Substitutions in a minibinder against a DUF1490 protein

The target is a DUF1490 domain-containing protein from Bacillota.

Target sequence: MKSFLRNVALLSFTGGVAAAVAGAKLLKSDKARQLAVKTLATGMKAKDDAMAALETIREDAKDLCYEAKKQKDGE

Starting binder sequence: SLAAMLRTQAEIEEEARTSDDPDQQLFVAVDFVREQSEGFRRTIRENRNNPRALEGVITVADLLRGFLDRVIRIVQ

Structure prediction before any mutation:
């Protein structure tokens, strides 16, 4: 667990920004929430889009990480 | 910061478990992931030759995927 947290901390992460934005955005849209968000199907589509974005990011990082390691090894 | 990100995840998960409107918490979780994804794209662009930073992005992306899966299971 310790090295996992240390590795993540080395990202110079902007996590604090996301925490404030996400909470404030949805809490302040209470009326839109009652009409739109009660549809589970709409939430599942938004979830699929977020998952696809995470997968693309992960794949790009993996490809670049492999290329960066290859350059350092001189192969 | 990482600590703030983990705290926000825990808060969203707990609210999803206890809220009288759990569908709202799904959208909160999705928006959170979207904001982190924008940060990841910037980090990748600025650290393309830094394997340590890129491995960190991979790790956190996997963490956020697990987080979103947990919220979905709670609200379903």
């Amino acid at each position: 667990m310790k090295s996992f947290l240390r590795n993540v901390a080395l990202l110079s992460f902007t996590g604090g920004v996301a925490a404030a934005v996400a909470g404030a955005k949805l809490l302040k849209s209470d009326k839109a929430r009652q009409l739109a968000v009660k549809t589970l199907a709409t939430g599942m589509k938004a979830k699929d889009d977020a998952m696809a974005a995470l997968e693309t990011i992960r794949e790009d990082a993996k490809d670049l990480c492999y290329e960066a390691k290859k350059q350092k090894d001189g192969e | 910061s990482l600590a703030a990100m983990l705290r926000t995840q825990a808060e969203i998960e707990e609210e999803a478990r206890t809220s009288d409107d759990p569908d709202q918490q799904l959208f909160v979780a999705v928006d959170f992931v979207r904001e982190q994804s924008e940060g990841f794209r910037r980090t990748i662009r600025e650290n393309r030759n830094n394997p340590r930073a890129l491995e960190g992005v991979i790790t956190v992306a996997d963490l956020l995927r697990g987080f979103l899966d947990r919220v979905i299971r709670i609200v379903q």

All structures and effects described here are computed predictions, plausible but not checked by experiment.

1. The first trial makes D31Y in helix 2 of the binder, where Asp31 has no consistent contact with the target. The substitution is predicted to be tolerated, with no clear benefit, so the starting design remains the parent sequence. Tyr31 reaches target Gly23 and Leu27, and binder Phe27 trades target Thr42 for Leu40, while binder Leu26 and Thr59 lose target Gly43 and Val8, respectively. The gains and losses may simply cancel.

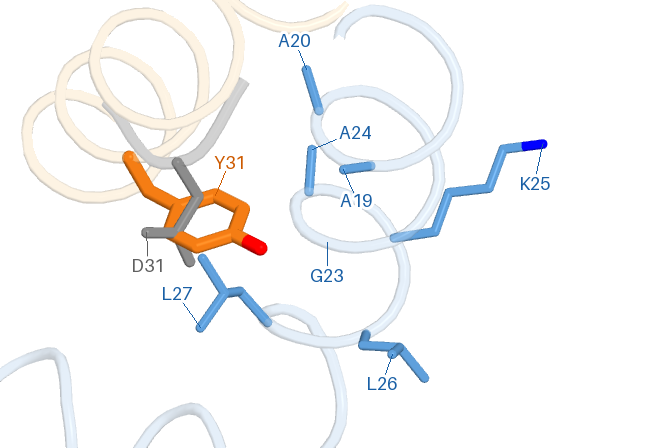
D31Y near target Gly23 and Leu27, with the old side chain in gray, the new one in orange and target residues in blue. Only one of the repeated predictions is pictured each time, with dashes for its possible hydrogen bonds; some don't hold up in repeat predictions, and the text doesn't count them.

2. E35L+R41A replaces two charged residues in helix 2: Glu35, which has no regular target partner, and Arg41, which lies against target Ile57. The pair is predicted to destabilize the complex and is dropped. The variant cannot be placed reliably on the target, so its contacts are unknown. Alanine may miss the packing supplied by arginine's long aliphatic stem, but either substitution could be responsible.

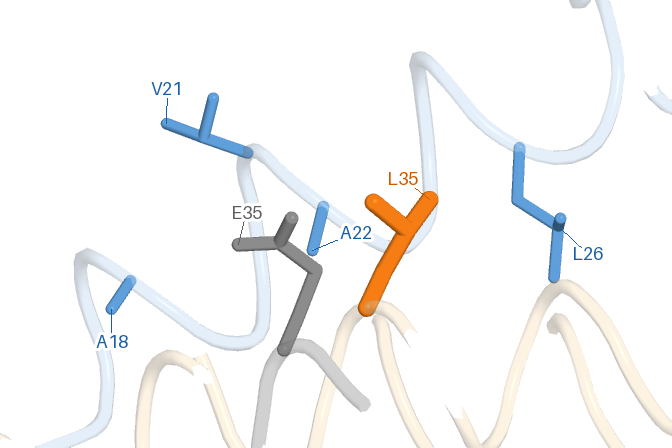
E35L with target Ala18, Val21, Ala22 and Leu26.

3. In helix 3, I72T puts a smaller, polar side chain where Ile72 touches target Met44 and Lys47. This is predicted to be strongly advantageous, and the variant becomes the parent sequence. Thr72 keeps both partners, while binder Leu26 gains target Lys47 and binder Thr59 loses target Val8. Threonine retains isoleucine's branched shape, and its hydroxyl may be better suited to the neighborhood of a lysine, though the contacts alone do not explain so large an effect.

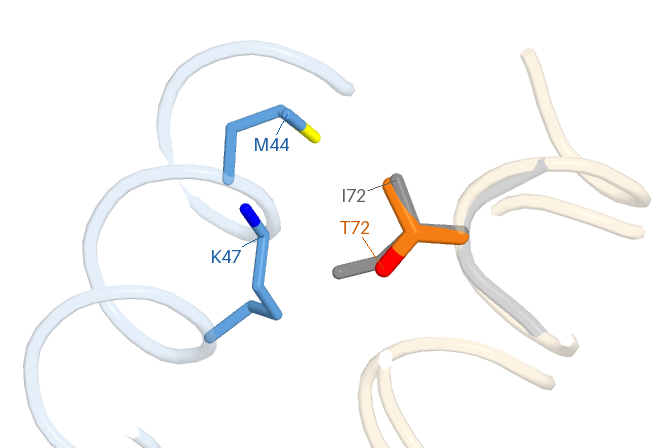
I72T beside target Met44 and Lys47.

4. L54K+D62Y alters two helix 3 positions. Binder Leu54 sits against target Ala61, Leu64 and Cys65, and binder Asp62 forms a salt bridge with target Arg58. The combination is predicted to be severely damaging, and the parent sequence stands. No dependable bound arrangement emerges. Placing a charge on a nonpolar patch and removing a salt bridge are both plausible costs, which this trial cannot separate.

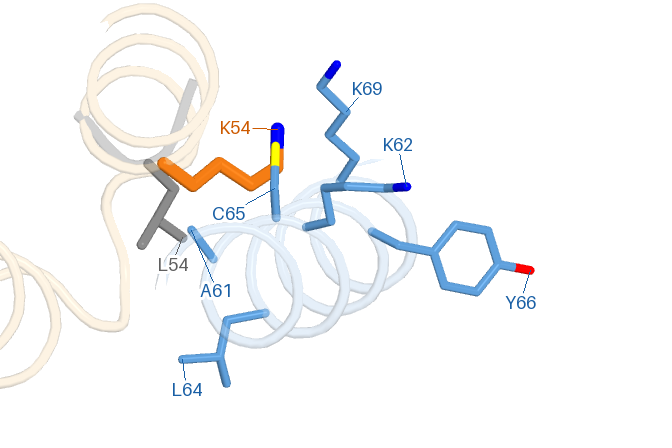
L54K with target residues including Ala61, Leu64 and Cys65.

5. L68K introduces a positive charge in helix 3, where Leu68 contacts target Lys47 and Met51. Predicted to destabilize the complex greatly, it is discarded. The binding geometry becomes uncertain. A likely reason is that lysine gives up leucine's hydrophobic fit against the methionine while bringing a like charge close to target Lys47.

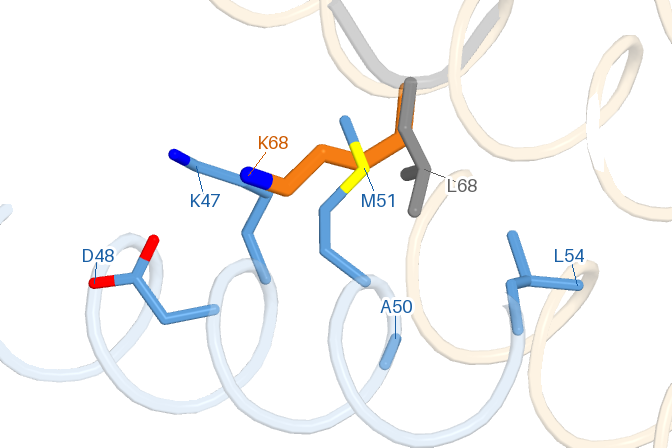
L68K among target Lys47, Ala50 and Met51.

6. L54K is now made alone, replacing the binder leucine that faces target Ala61, Leu64 and Cys65. The substitution is predicted to be highly damaging and is not kept. Again the binder has no reliable placement. Lysine here is therefore enough to cause a large loss without D62Y, probably because the nonpolar patch cannot compensate a charged group for the water it must shed. The effect of D62Y itself remains unknown.

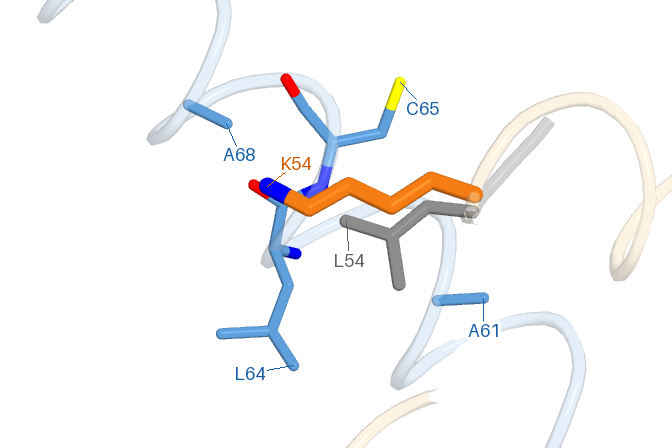
L54K facing target Ala61, Leu64, Cys65 and Ala68.

7. D23A removes a carboxylate from helix 2, where Asp23 rests against target Leu40. The change is predicted to stabilize the complex and joins I72T in the parent sequence. The binder shifts on the target, and Ala23 only grazes target Thr39 and Leu40. With so little new packing, the benefit may come from taking a charge away from a hydrophobic side chain, or from alanine's greater preference for helices.

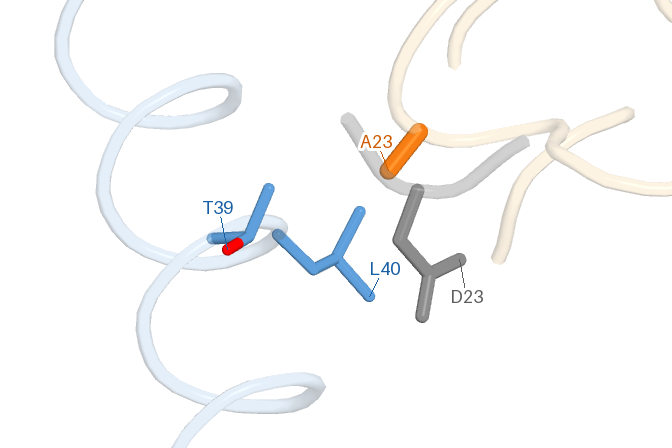
D23A next to target Thr39 and Leu40.

8. R48A shortens Arg48, which lies in the loop between binder helices 2 and 3 and touches target Leu64. The predicted effect is neutral, so the parent sequence keeps arginine. Ala48 makes only glancing contact with target Leu64 and Ala68. Neither the length nor the charge of this loop residue seems to contribute much.

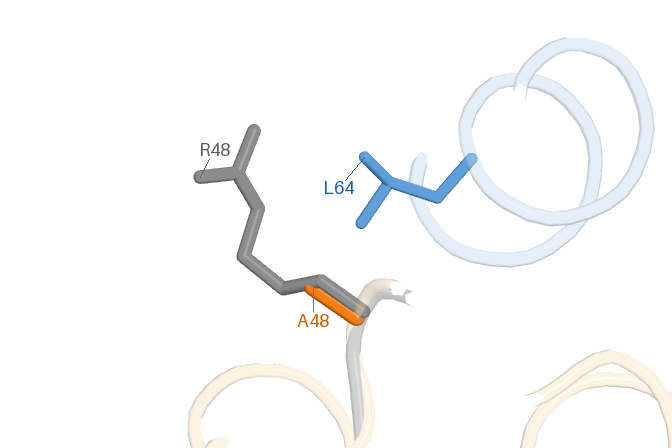
R48A near target Leu64.

9. L26M+L54A changes two binder leucines. Leu26 in helix 2 covers target Gly43, Met44 and Lys47, while Leu54 in helix 3 covers target Ala61, Leu64 and Cys65. Together the substitutions are predicted to be damaging, and neither is carried forward. Met26 retains its partners, but Ala54 reaches only target Ala61. Elsewhere, binder Phe27 and Ile44 gain contacts while Pro51 and Leu68 lose some. Reduced packing at position 54 is the likelier cause, although L26M is not tested separately.

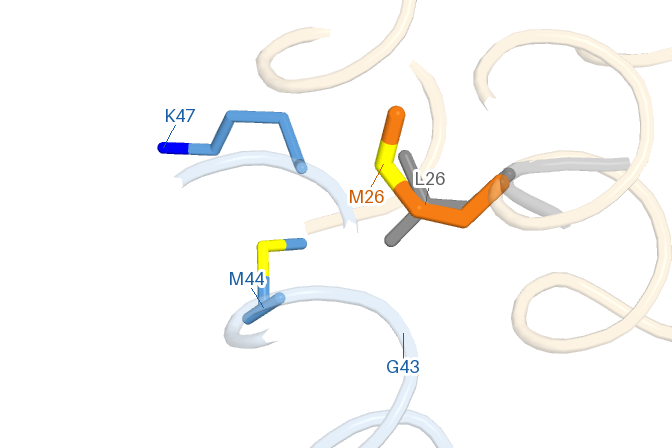
L26M against target Gly43, Met44 and Lys47.

10. In I44K+V75I, the binder residues replaced are Ile44 of helix 2, which contacts target Ala61, and Val75 near the C terminus, which brushes target Leu40. The variant is predicted to destabilize the complex and is set aside. Lys44 touches target Asp60, Ala61 and Leu64 and forms a salt bridge with that aspartate, while Ile75 stays marginal. However, binder Leu54 loses target Ala61, and binder Gln76 loses target Met44. A new salt bridge does not guarantee a gain, and here it may fail to repay the disturbed nonpolar packing.

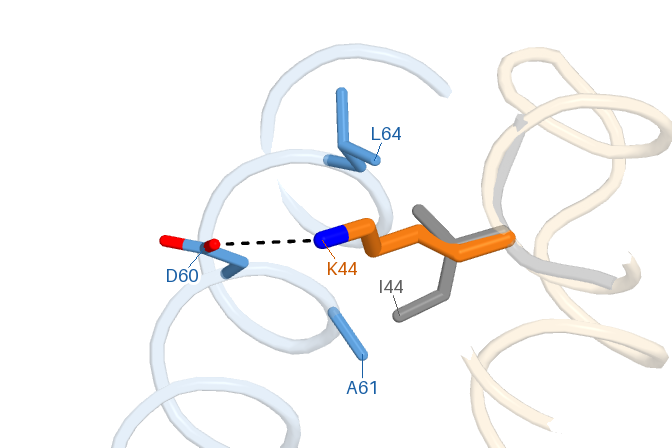
I44K with target Asp60, Ala61 and Leu64.

11. E35P+F40L falls within helix 2, where Glu35 lacks a steady partner and Phe40 lies against target Leu54 and Ile57. The pair is predicted to be advantageous, and both substitutions enter the parent sequence. Pro35 makes no lasting contact, and binder Leu40 keeps only target Ile57. Binder Phe27, Val30 and Ile44 gain target Ala46, Ala50 and Ile57, respectively, while binder Gln76 loses target Met44. The smaller leucine may let the helices settle together, or proline, which usually disrupts helices, may bend this one usefully. Neither can be credited alone.

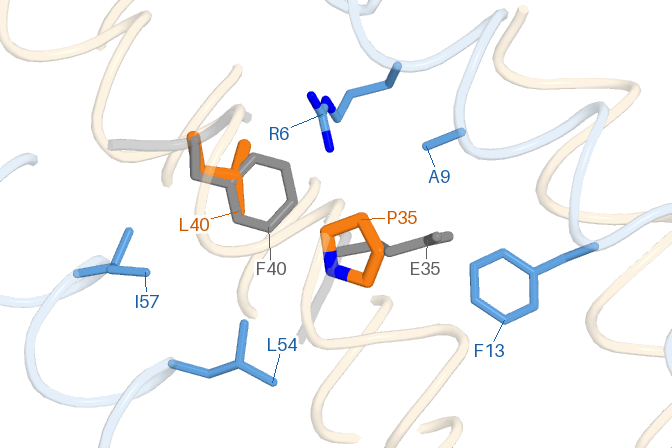
E35P+F40L with target residues including Phe13, Leu54 and Ile57.

12. T8Y+P51I replaces Thr8 in helix 1, which does not consistently touch the target, and Pro51 in helix 3, which meets target Ala68 and Lys69. These substitutions are predicted to be tolerated without improving on the parent sequence, which is retained. Ile51 has the same partners as proline, and Tyr8 finds none. The binder moves, and its Val30 loses target Ala50. Either nonpolar side chain appears adequate at position 51.

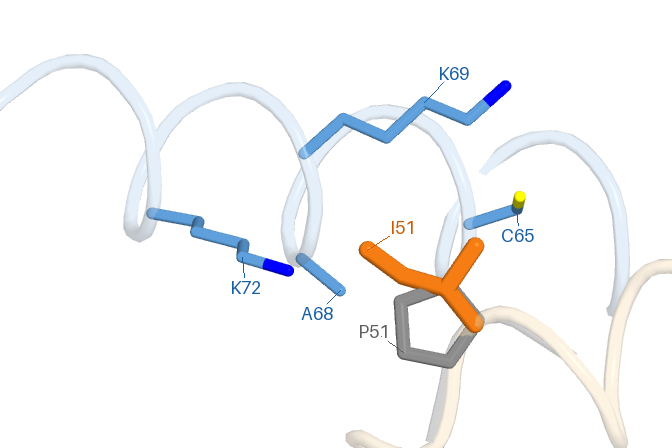
P51I near target Cys65, Ala68, Lys69 and Lys72.

13. D69E lengthens an acidic side chain in helix 3, where Asp69 just reaches target Met51. It is predicted to leave stability essentially unchanged and is not adopted. Glu69 lies more fully against the methionine, presumably through its extra methylene, but this contact seems to be worth little.

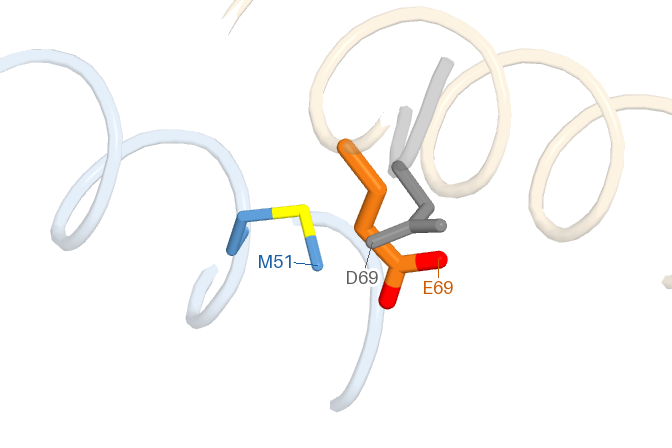
D69E beside target Met51.

14. V33K+L54G replaces Val33 in helix 2, which touches the target's Leu54, and the binder's own Leu54, which faces target Ala61, Leu64 and Cys65. The pair is predicted to destabilize the complex severely and is rejected. No trustworthy bound structure is obtained. Glycine removes the side chain and tends to loosen a helix, while lysine puts a charge against a leucine, so both may contribute.

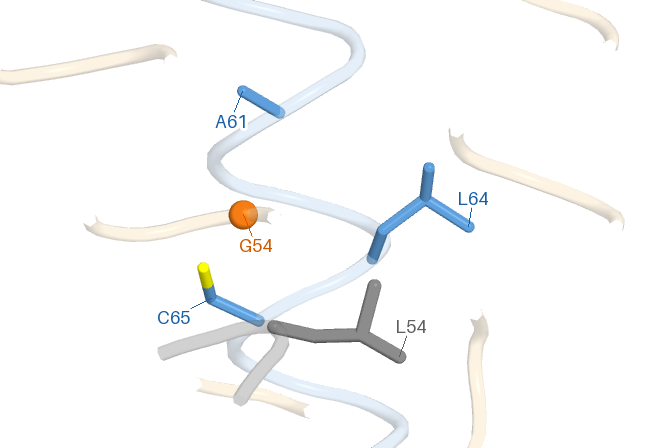
L54G opposite target Ala61, Leu64 and Cys65.

15. I44L moves the branch point of a helix 2 side chain that contacts target Ile57 and Ala61. The exchange is predicted to be tolerated, with no advantage, and isoleucine stays. In a shifted complex, Leu44 keeps both partners and adds target Leu64, and binder Pro51 gains target Lys72. Binder Arg48 loses target Leu64, however, and binder Leu54 loses target Ala61. Packing appears to be redistributed without net gain.

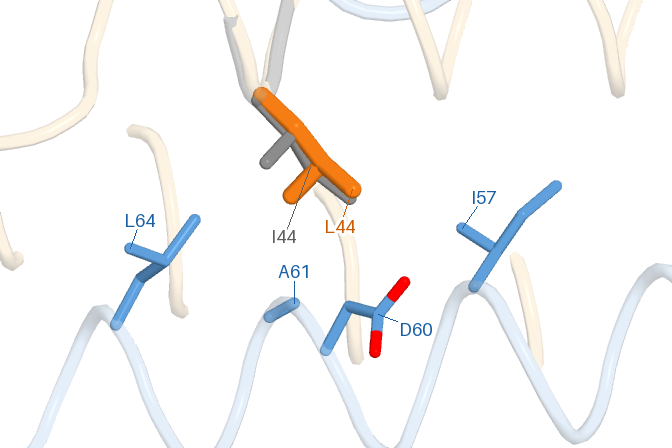
I44L among target Ile57, Asp60, Ala61 and Leu64.

16. T8S removes a methyl group from Thr8 in helix 1, which has no regular target contact. The substitution is predicted to be neutral, leaving the parent sequence as it is. Ser8 likewise has no partner, although the binder shifts and its Ile44 loses target Ile57. Together with the tyrosine variant, this suggests that position 8 matters little to the interface.

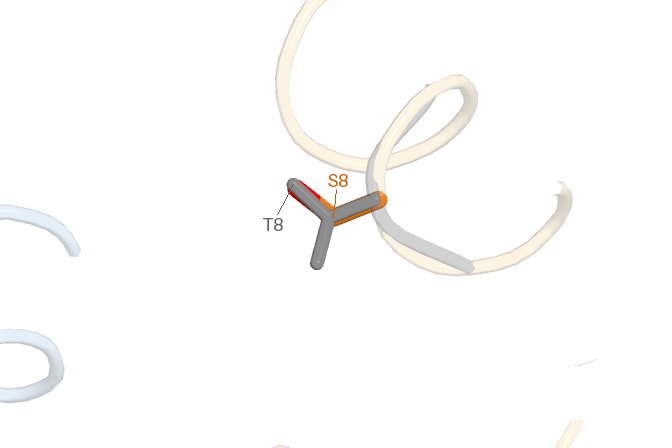
T8S, with no target residue close enough to be drawn.

The best design is the variant from trial 11, which carries D23A+E35P+F40L+I72T and is predicted to form a much more stable complex than the starting binder.

Final binder sequence: SLAAMLRTQAEIEEEARTSDDPAQQLFVAVDFVRPQSEGLRRTIRENRNNPRALEGVITVADLLRGFLDRVTRIVQ

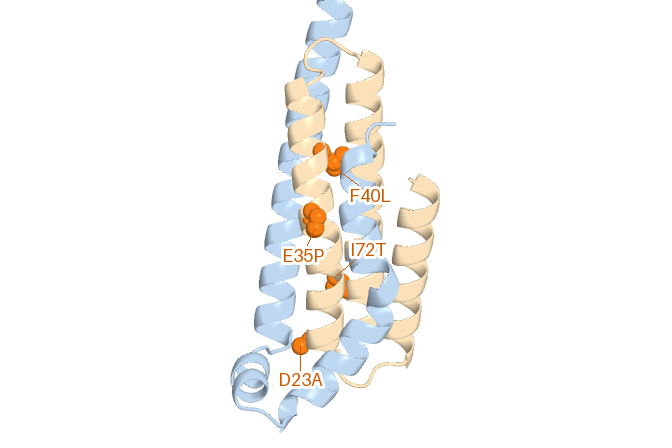
The final complex, with the target in pale blue, the binder in pale orange and the side chains that differ from the start as orange spheres.

The predictions favor a binder whose helices 2 and 3 lay a mostly nonpolar face along the target helix, from about target Leu40 to Lys69. The clearest preferences are for leucine at binder position 54, against target Ala61, Leu64 and Cys65, and at position 68, against target Ala50 and Met51. Binder Leu26, Phe27, Val30, Val33 and Ile44 extend this face, with leucine also acceptable at 44. Binder Glu55, Asp62 and Arg65 form modelled salt bridges to target Lys69, Arg58 and Glu55, respectively, though none is tested alone.

Smaller side chains are favored at several binder positions: threonine at 72 beside target Met44 and Lys47, alanine at 23 near target Thr39, and leucine at 40 against target Ile57 when paired with proline at 35. The changes tried at binder positions 8, 31, 48, 51 and 69 make little difference, even when they add contacts. The predictions argue most firmly against lysine at binder positions 54 and 68. Less certainly, because the evidence comes from paired substitutions, they also disfavor shrinking binder Leu54, placing lysine at 33 or 44, and combining E35L with R41A.